An arginine on a strand of the target, the FHA domain-containing protein from Myxococcus, stands out at the binding site, offering both a positive charge and a long side chain to pack against. The binder is a nanobody, numbered sequentially like the target. All structures and binding outcomes here are computed predictions, not measurements.

Target sequence: MSQIAVHIEDTRTGQVETRYVDNLEARCSRETGIVIGSAEDCDIVLTSPDVCAHHARWYPGGYHRFVLLLDEDAVIHNSRGDPYRGGETLRVDHRPFQIGPFIISI

Starting binder: QVQLVESGGGLVQVGGSLRLSCVVSGSVSSLDDVGWYRQAPGKRREMVADIFDDDYIYYAGSVKGRFTISRDNAKKTSYLQMNNVKPEDTGVYYCRLKLSSAYWGQGTQVTVSS

Predicted complex (target, then binder):
């Protein structure tokens, strides 16, 4: 069973936490991915008005990287601050990305 | 100034094949993050396939195994080979190049007929 540590900083409070995500390969085969968003049914819940209910879906991306598929209303900034918007894909590695007030690294 | 022009769309029969091209012009040295999206009538635009800077390719589940994305950096062109097309593949296909900002083409219509 593979497990990925997700580091989350809430820039509003300075709080930092680590969450763990399991069974990435099984979720990929079900085409649901790992759901990140403000809704309670997300695998990673980020509470903010700047976070969509189902903001992004997170899939394995090979080479120790991942692919985020953004919801049509979502915005994510990569480590350089470049915006990615609705329906786009973002390839992530160890460098952080930002969803609303949350800085996330894997 | 970066511009993207899609071509190769048209009418194709169910089970048939079609190849789309996206030519990028302007001051671009390589197509590090280039992809294809589509929009069917009454639906929002959805991702189809993407090639990233390390040559990793991601396909939407609905097209995986049927479509193949490629790029030719010397020609500044991306291709989408569409095989075994289905009625649900009908739509306008857009090429996207991601630099700091996203650049989009005007789209090319693909219509799958039975």
């Amino acid at each position: 069973m593979s497990q990925i540590a997700v580091h989350i900083e809430d820039t509003r409070t300075g709080q930092v936490e680590t969450r763990y995500v399991d069974n990435l390969e099984a979720r990929c085969s079900r085409e649901t991915g790992i759901v990140i968003g403000s809704a309670e049914d997300c695998d990673i819940v980020l509470t903010s008005p700047d976070v969509c209910a189902h903001h992004a879906r997170w899939y394995p991306g090979g080479y120790h990287r991942f692919v985020l598929l953004l919801d049509e209303d979502a915005v994510i900034h990569n480590s350089r601050g470049d915006p990615y918007r609705g329906g786009e894909t973002l390839r992530v590695d160890h460098r952080p990305f930002q969803i609303g007030p949350f800085i996330i690294s894997i | 100034q970066v511009q993207l022009v899609e071509s190769g769309g048209g009418l194709v029969q169910v089970g048939g094949s079609l190849r789309l091209s996206c030519v990028v012009s302007g001051s671009v040295s390589s197509l590090d993050d280039v992809g294809w999206y589509r929009q069917a009538p009454g639906k929002r635009r959805e991702m189809v396939a993407d090639i990233f800077d390390d040559d990793y390719i991601y396909y939407a589940g609905s097209v995986k195994g049927r479509f193949t994305i490629s790029r030719d950096n010397a020609k500044k062109t991306s291709y989408l080979q569409m095989n075994n097309v289905k009625p649900e593949d009908t739509g306008v296909y857009y090429c996207r190049l991601k630099l700091s900002s996203a650049y989009w083409g005007q789209g090319t219509q693909v219509t799958v007929s039975s």

The arginine is Arg91. In the starting model, the binder's CDR2 loop covers it and nearby Val67, while CDR3 reaches the target's Tyr84 and Glu88.

## Design 1

Consider threonine in place of Asp50 and isoleucine in place of Lys98. Together they greatly hurt predicted binding. Asp50, in CDR2, hydrogen-bonds to target Thr89; Lys98, in CDR3, bonds to the backbone of target Pro83 and lies against Tyr84. Isoleucine cannot donate that bond, a possible cause, but the variant cannot be reliably placed. The starting binder stays.

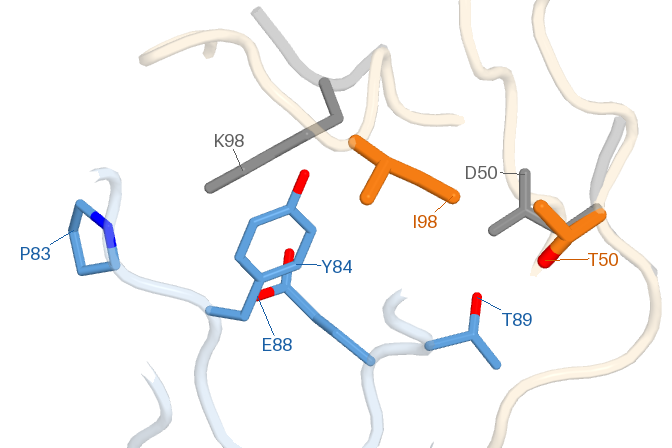
Threonine in place of Asp50 and isoleucine in place of Lys98, overlaid on the earlier pose near target Pro83, Tyr84 and Thr89, with old side chains gray, new ones orange and target residues blue. The close-ups each come from a single predicted structure, whose polar contacts are dashed; only those that persist from model to model count as bonds in the text.

## Design 2

Arginine in place of Tyr56, with leucine in place of Tyr58, brings a steep decline in predicted affinity. In CDR2, Tyr56 covers target Gly61, Gly62, Tyr63 and Arg91, and Tyr58 meets Tyr59 and Val67. No dependable complex emerges, though the new arginine may be repelled by Arg91. Neither mutation is kept.

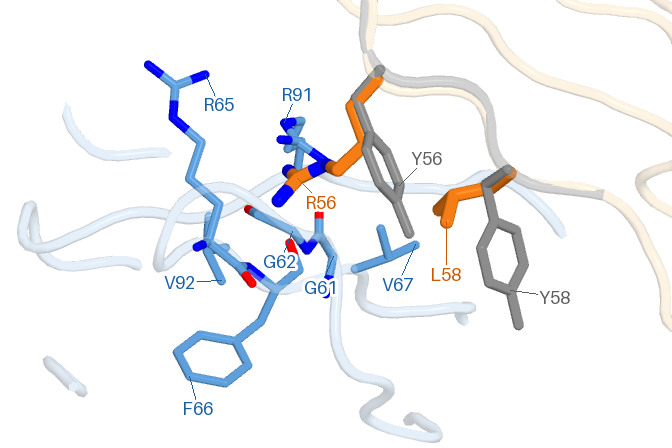
Arginine in place of Tyr56 and leucine in place of Tyr58, overlaid on the earlier pose near target Gly61, Val67 and Arg91.

## Design 3

Modeling suggests that, with tryptophan in place of Phe52 and phenylalanine in place of Tyr56, the binder gains affinity. Tryptophan, in CDR2, retains the contacts with target Val67 and Arg91 and extends to Thr89, while Phe56 keeps the tyrosine's partners. The broader indole ring plausibly helps, although neither mutation is tested alone. This becomes the best design so far.

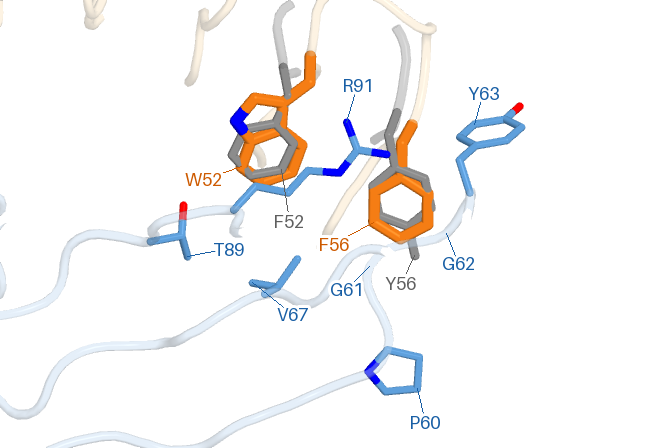
Tryptophan in place of Phe52 and phenylalanine in place of Tyr56, beside target Gly61, Val67, Thr89 and Arg91.

## Design 4

The binder receives isoleucine in place of Tyr58 and glutamate in place of Ser100. What follows for predicted binding is severe impairment. The binder shifts: position 58 trades target Tyr59, Val67 and Thr89 for Phe66, and Trp52 leaves Val67. Glu100, in CDR3, only grazes target Asp82, as serine does. Poor fit of the branched isoleucine or repulsion between the acids could contribute. Both mutations are dropped.

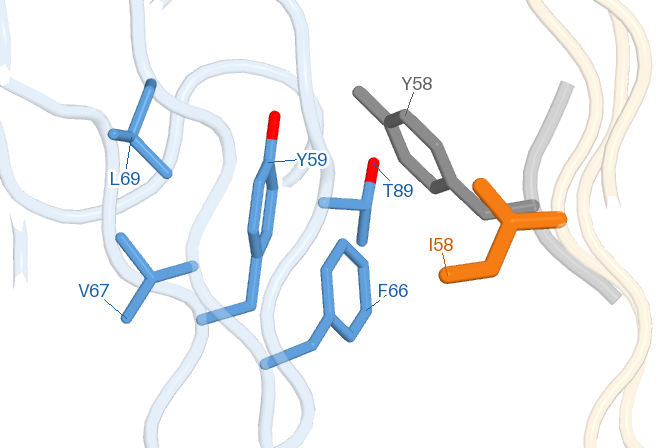
Isoleucine in place of Tyr58, with target Tyr59, Phe66, Val67 and Thr89.

## Design 5

Carrying tyrosine in place of Leu99 and alanine in place of Ser100, the nanobody is predicted to bind far more weakly than the best design so far. These CDR3 positions move from skimming target Asp82 to skimming Arg80. As the binder repositions, Trp52 loses target Val67 and Phe56 loses Gly61. Such marginal CDR3 contacts do not explain the movement. Design 3 stands.

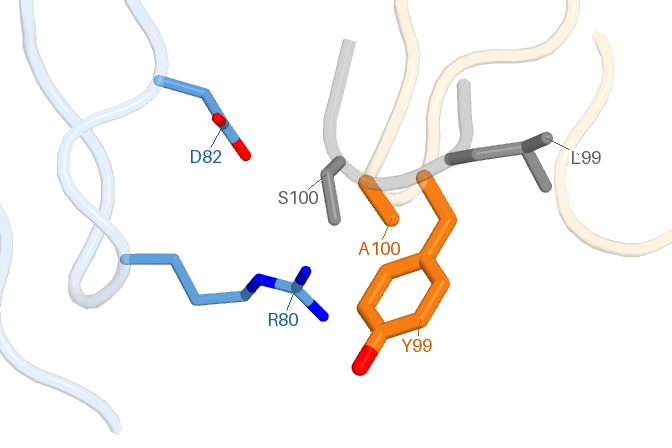
Tyrosine in place of Leu99 and alanine in place of Ser100 near target Arg80 and Asp82, with the old binder overlaid on the new pose.

## Design 6

With isoleucine in place of Lys98 and lysine in place of Ser100, computed affinity stands far below that of the best design so far. The model finds no trustworthy arrangement. Ser100 only brushes target Asp82, whereas Lys98 engages Pro83 and Tyr84. Since design 1 also contains Ile98, losing the long, basic side chain is the likelier cause. The pair is discarded.

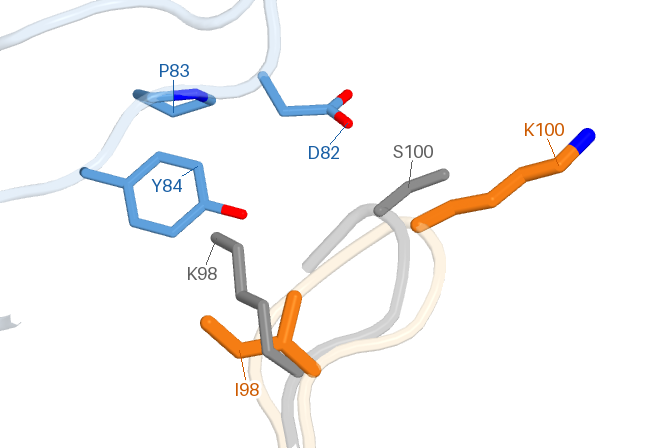
Isoleucine in place of Lys98 and lysine in place of Ser100, overlaid on the earlier pose near target Asp82, Pro83 and Tyr84.

## Design 7

Next come leucine in place of Tyr58 and arginine in place of Ser101. They help predicted binding. Leucine keeps target Val67 but gives up Tyr59 and Thr89, and CDR3 position 101 has no lasting contact before or after. Elsewhere, the binder's Asp50 settles against target Thr89 and its Arg96 bonds to that residue's backbone. The mutated residues' own contacts do not explain the gain, but leucine's tolerance here points toward Arg56 as the problem in design 2. Both mutations are carried forward.

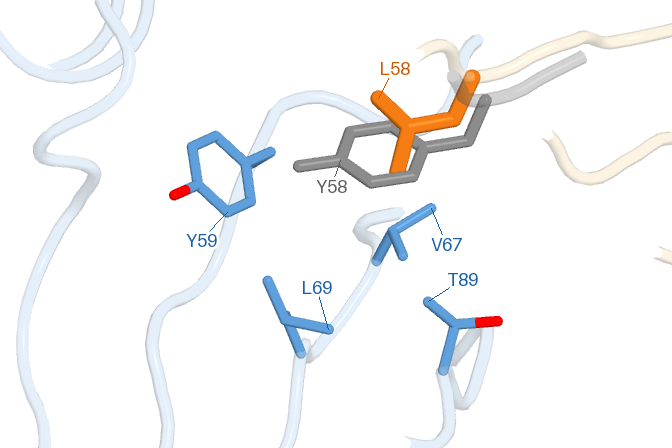
Leucine in place of Tyr58, with target Tyr59, Val67 and Thr89.

## Design 8

For proline in place of Leu58 and asparagine in place of Lys98, the prediction is a sharp decline from the best design so far. The binder's position becomes uncertain. Proline may distort the backbone that holds position 58 against target Val67, and asparagine may be too short to replace lysine at Pro83 and Tyr84. Design 7 is retained.

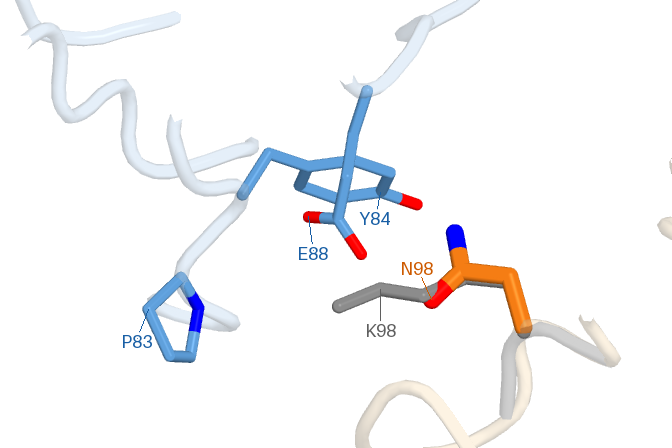
Asparagine in place of Lys98, overlaid on the earlier pose near target Pro83, Tyr84 and Glu88.

## Design 9

Modeling indicates that, with tyrosine in place of Phe56 and lysine in place of Arg96, the binder roughly retains its affinity. Tyrosine preserves the ring's packing and adds a hydrogen bond to the target's Pro60 backbone. Lys96, in CDR3, keeps the salt bridge to target Glu88 but loses the backbone bond to Thr89. The binder's Lys98 also pairs with Glu88, while its Lys64 nears the like-charged target Arg30. Gains and losses may cancel, and neither mutation is adopted.

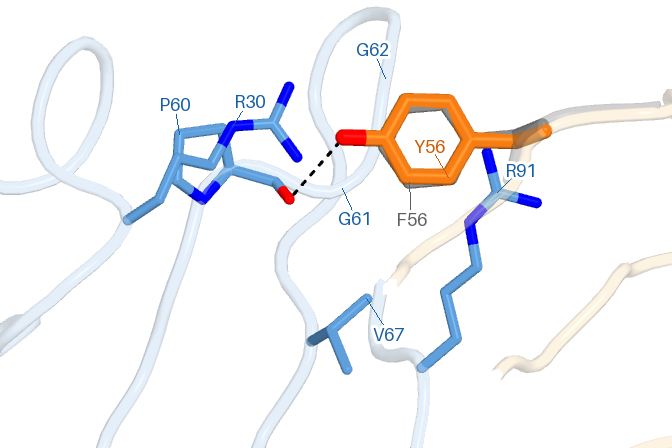
Tyrosine in place of Phe56, with target Pro60, Gly61, Gly62 and Arg91.

## Design 10

The mutations are phenylalanine in place of Leu58 and arginine in place of Lys98. The expected result is enhanced binding. Phenylalanine reaches beyond target Val67 to regain Tyr59 and Thr89. Arginine maintains the Pro83 and Tyr84 contacts and adds a salt bridge to target Glu88, suiting its broad, charged tip. Either or both could account for the gain. This is now the best design so far.

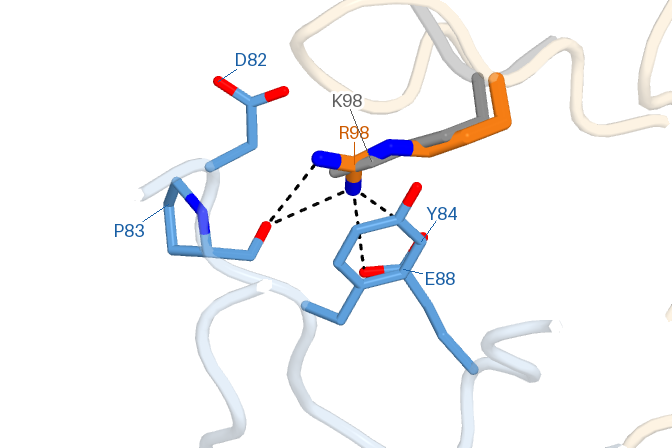
Arginine in place of Lys98, with target Pro83, Tyr84 and Glu88.

## Design 11

Carrying aspartate in place of Phe56 and histidine in place of Arg96, the nanobody is probably a much weaker binder, according to the model. Aspartate forms a salt bridge with target Arg91 but abandons Gly61 and Gly62. Histidine offers target Glu88 only a hydrogen bond, and the binder's Asp50, Trp52 and Phe58 stop packing against Thr89. The new charge pairing apparently cannot repay these losses. Design 10 stays.

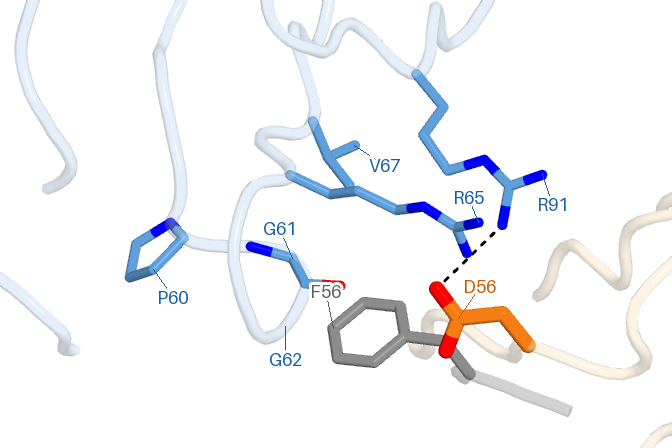
Aspartate in place of Phe56, with target Gly61, Gly62 and Arg91.

## Design 12

Predicted affinity with arginine in place of Trp52 and isoleucine in place of Arg96 lies well below that of the best design so far, by a wide margin. No credible binding geometry results. The pair removes the ring spanning target Val67, Thr89 and Arg91, probably puts like charges together at Arg91, and eliminates a salt bridge to Glu88. Neither is carried forward.

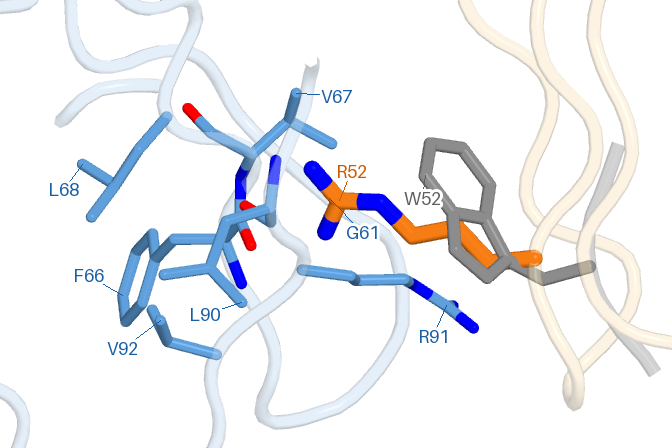
Arginine in place of Trp52, overlaid on the earlier pose near target Val67 and Arg91.

## Design 13

Consider tyrosine in place of Phe56 and alanine in place of Ser100. They leave predicted binding about the same. Tyrosine again bonds to the target's Pro60 backbone, and alanine, like serine, just skirts Asp82 and Pro83. The ring at position 56 thus seems to matter more than its hydroxyl. Alanine's tolerance also casts suspicion on Tyr99 in design 5. Design 10 is kept.

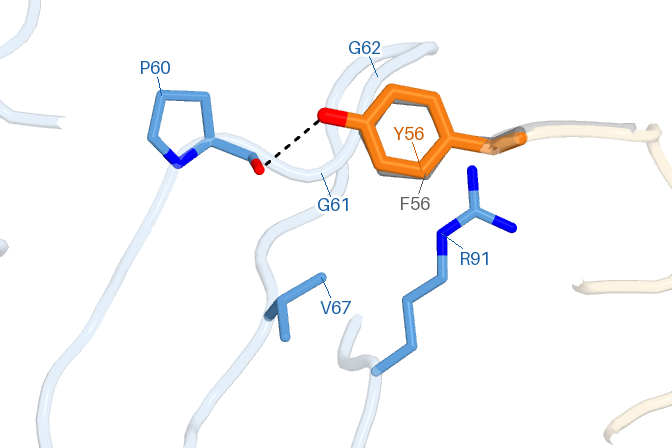
Tyrosine in place of Phe56, beside target Pro60, Gly61, Gly62 and Arg91.

## Design 14

Glutamate in place of Asp54, with lysine in place of Ala102, gives a large decline in computed affinity. Asp54, in CDR2, forms a salt bridge with target Arg91; Ala102, in CDR3, hardly reaches Glu88. A longer acid might misalign the bridge, or lysine might crowd CDR3, but the variant's placement is too uncertain to tell. Both are set aside.

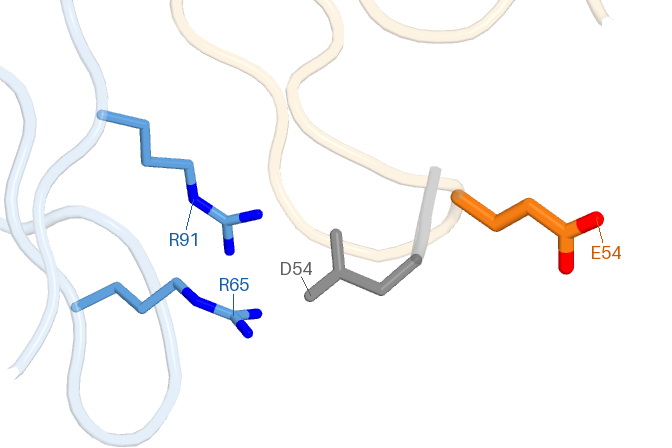
Glutamate in place of Asp54, overlaid on the earlier pose near target Arg65 and Arg91.

## Design 15

Modeling suggests that, with leucine in place of Phe58 and serine in place of Arg98, the binder loses much of its affinity. It has no well-defined position on the target. Leucine is accommodated in design 7, so the likelier cause is serine, which lacks the reach and charge to engage target Pro83, Tyr84 and Glu88 together. Design 10 remains.

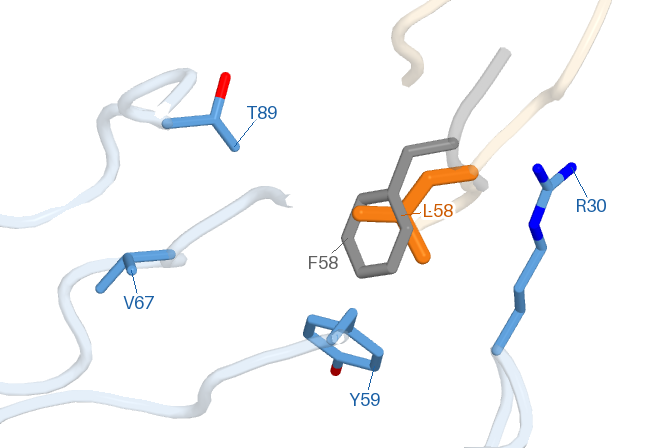
Leucine in place of Phe58, with target Tyr59, Val67 and Thr89.

## Design 16

The binder takes serine in place of Asp50 and leucine in place of Phe56. Predicted binding is heavily impaired. Serine loses the hydrogen bond to target Thr89, and leucine leaves Gly61 and Gly62 for His64 while still touching Arg91. The binder shifts, breaking the salt bridge between its framework Arg44 and target Glu72. A flat ring probably fits the glycines better than leucine, though serine may share responsibility. Both mutations are dropped.

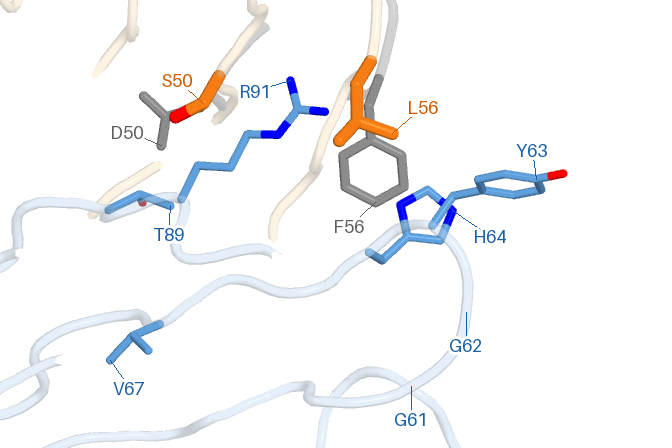
Serine in place of Asp50 and leucine in place of Phe56, with target Gly61, Gly62, His64, Thr89 and Arg91.

## What the predictions favor

Design 10 is the overall best, with a confidently modeled interface and far better predicted binding than the start. It carries Trp52, Phe56, Phe58, Arg98 and Arg101.

Final binder: QVQLVESGGGLVQVGGSLRLSCVVSGSVSSLDDVGWYRQAPGKRREMVADIWDDDFIFYAGSVKGRFTISRDNAKKTSYLQMNNVKPEDTGVYYCRLRLSRAYWGQGTQVTVSS

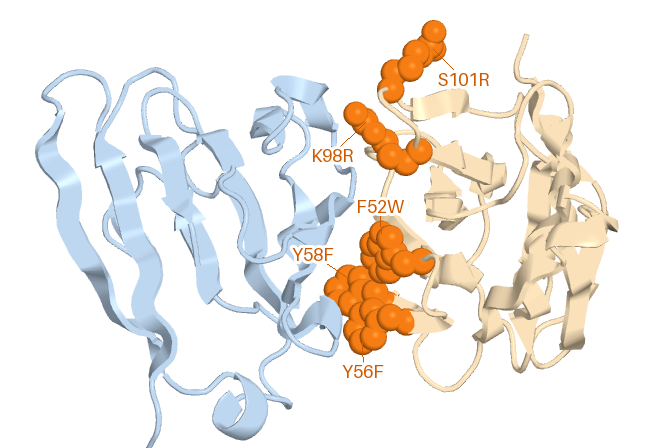
The final complex, with the target pale blue, the binder pale orange and side chains differing from the start as orange spheres.

Although the mutations are only assessed in pairs, the predictions favor an aromatic CDR2: tryptophan at 52 across target Val67, Thr89 and Arg91, phenylalanine or tyrosine at 56 over Gly61 and Gly62, and phenylalanine at 58 against Tyr59 and Val67, where leucine is also tolerated. They favor keeping the binder's Asp50 for Thr89 and Asp54 for Arg91.

In CDR3, positions 96 and 98 suit long, basic side chains, with arginines at both pairing with target Glu88. The unmutated framework adds Tyr37 against target Glu88, Arg44 against Asp71 and Glu72, and Met47 against Leu69 and Thr89.

The predictions disfavor designs with arginine at 52, nonaromatic residues at 56, isoleucine or proline at 58, or shorter, uncharged residues at 96 or 98.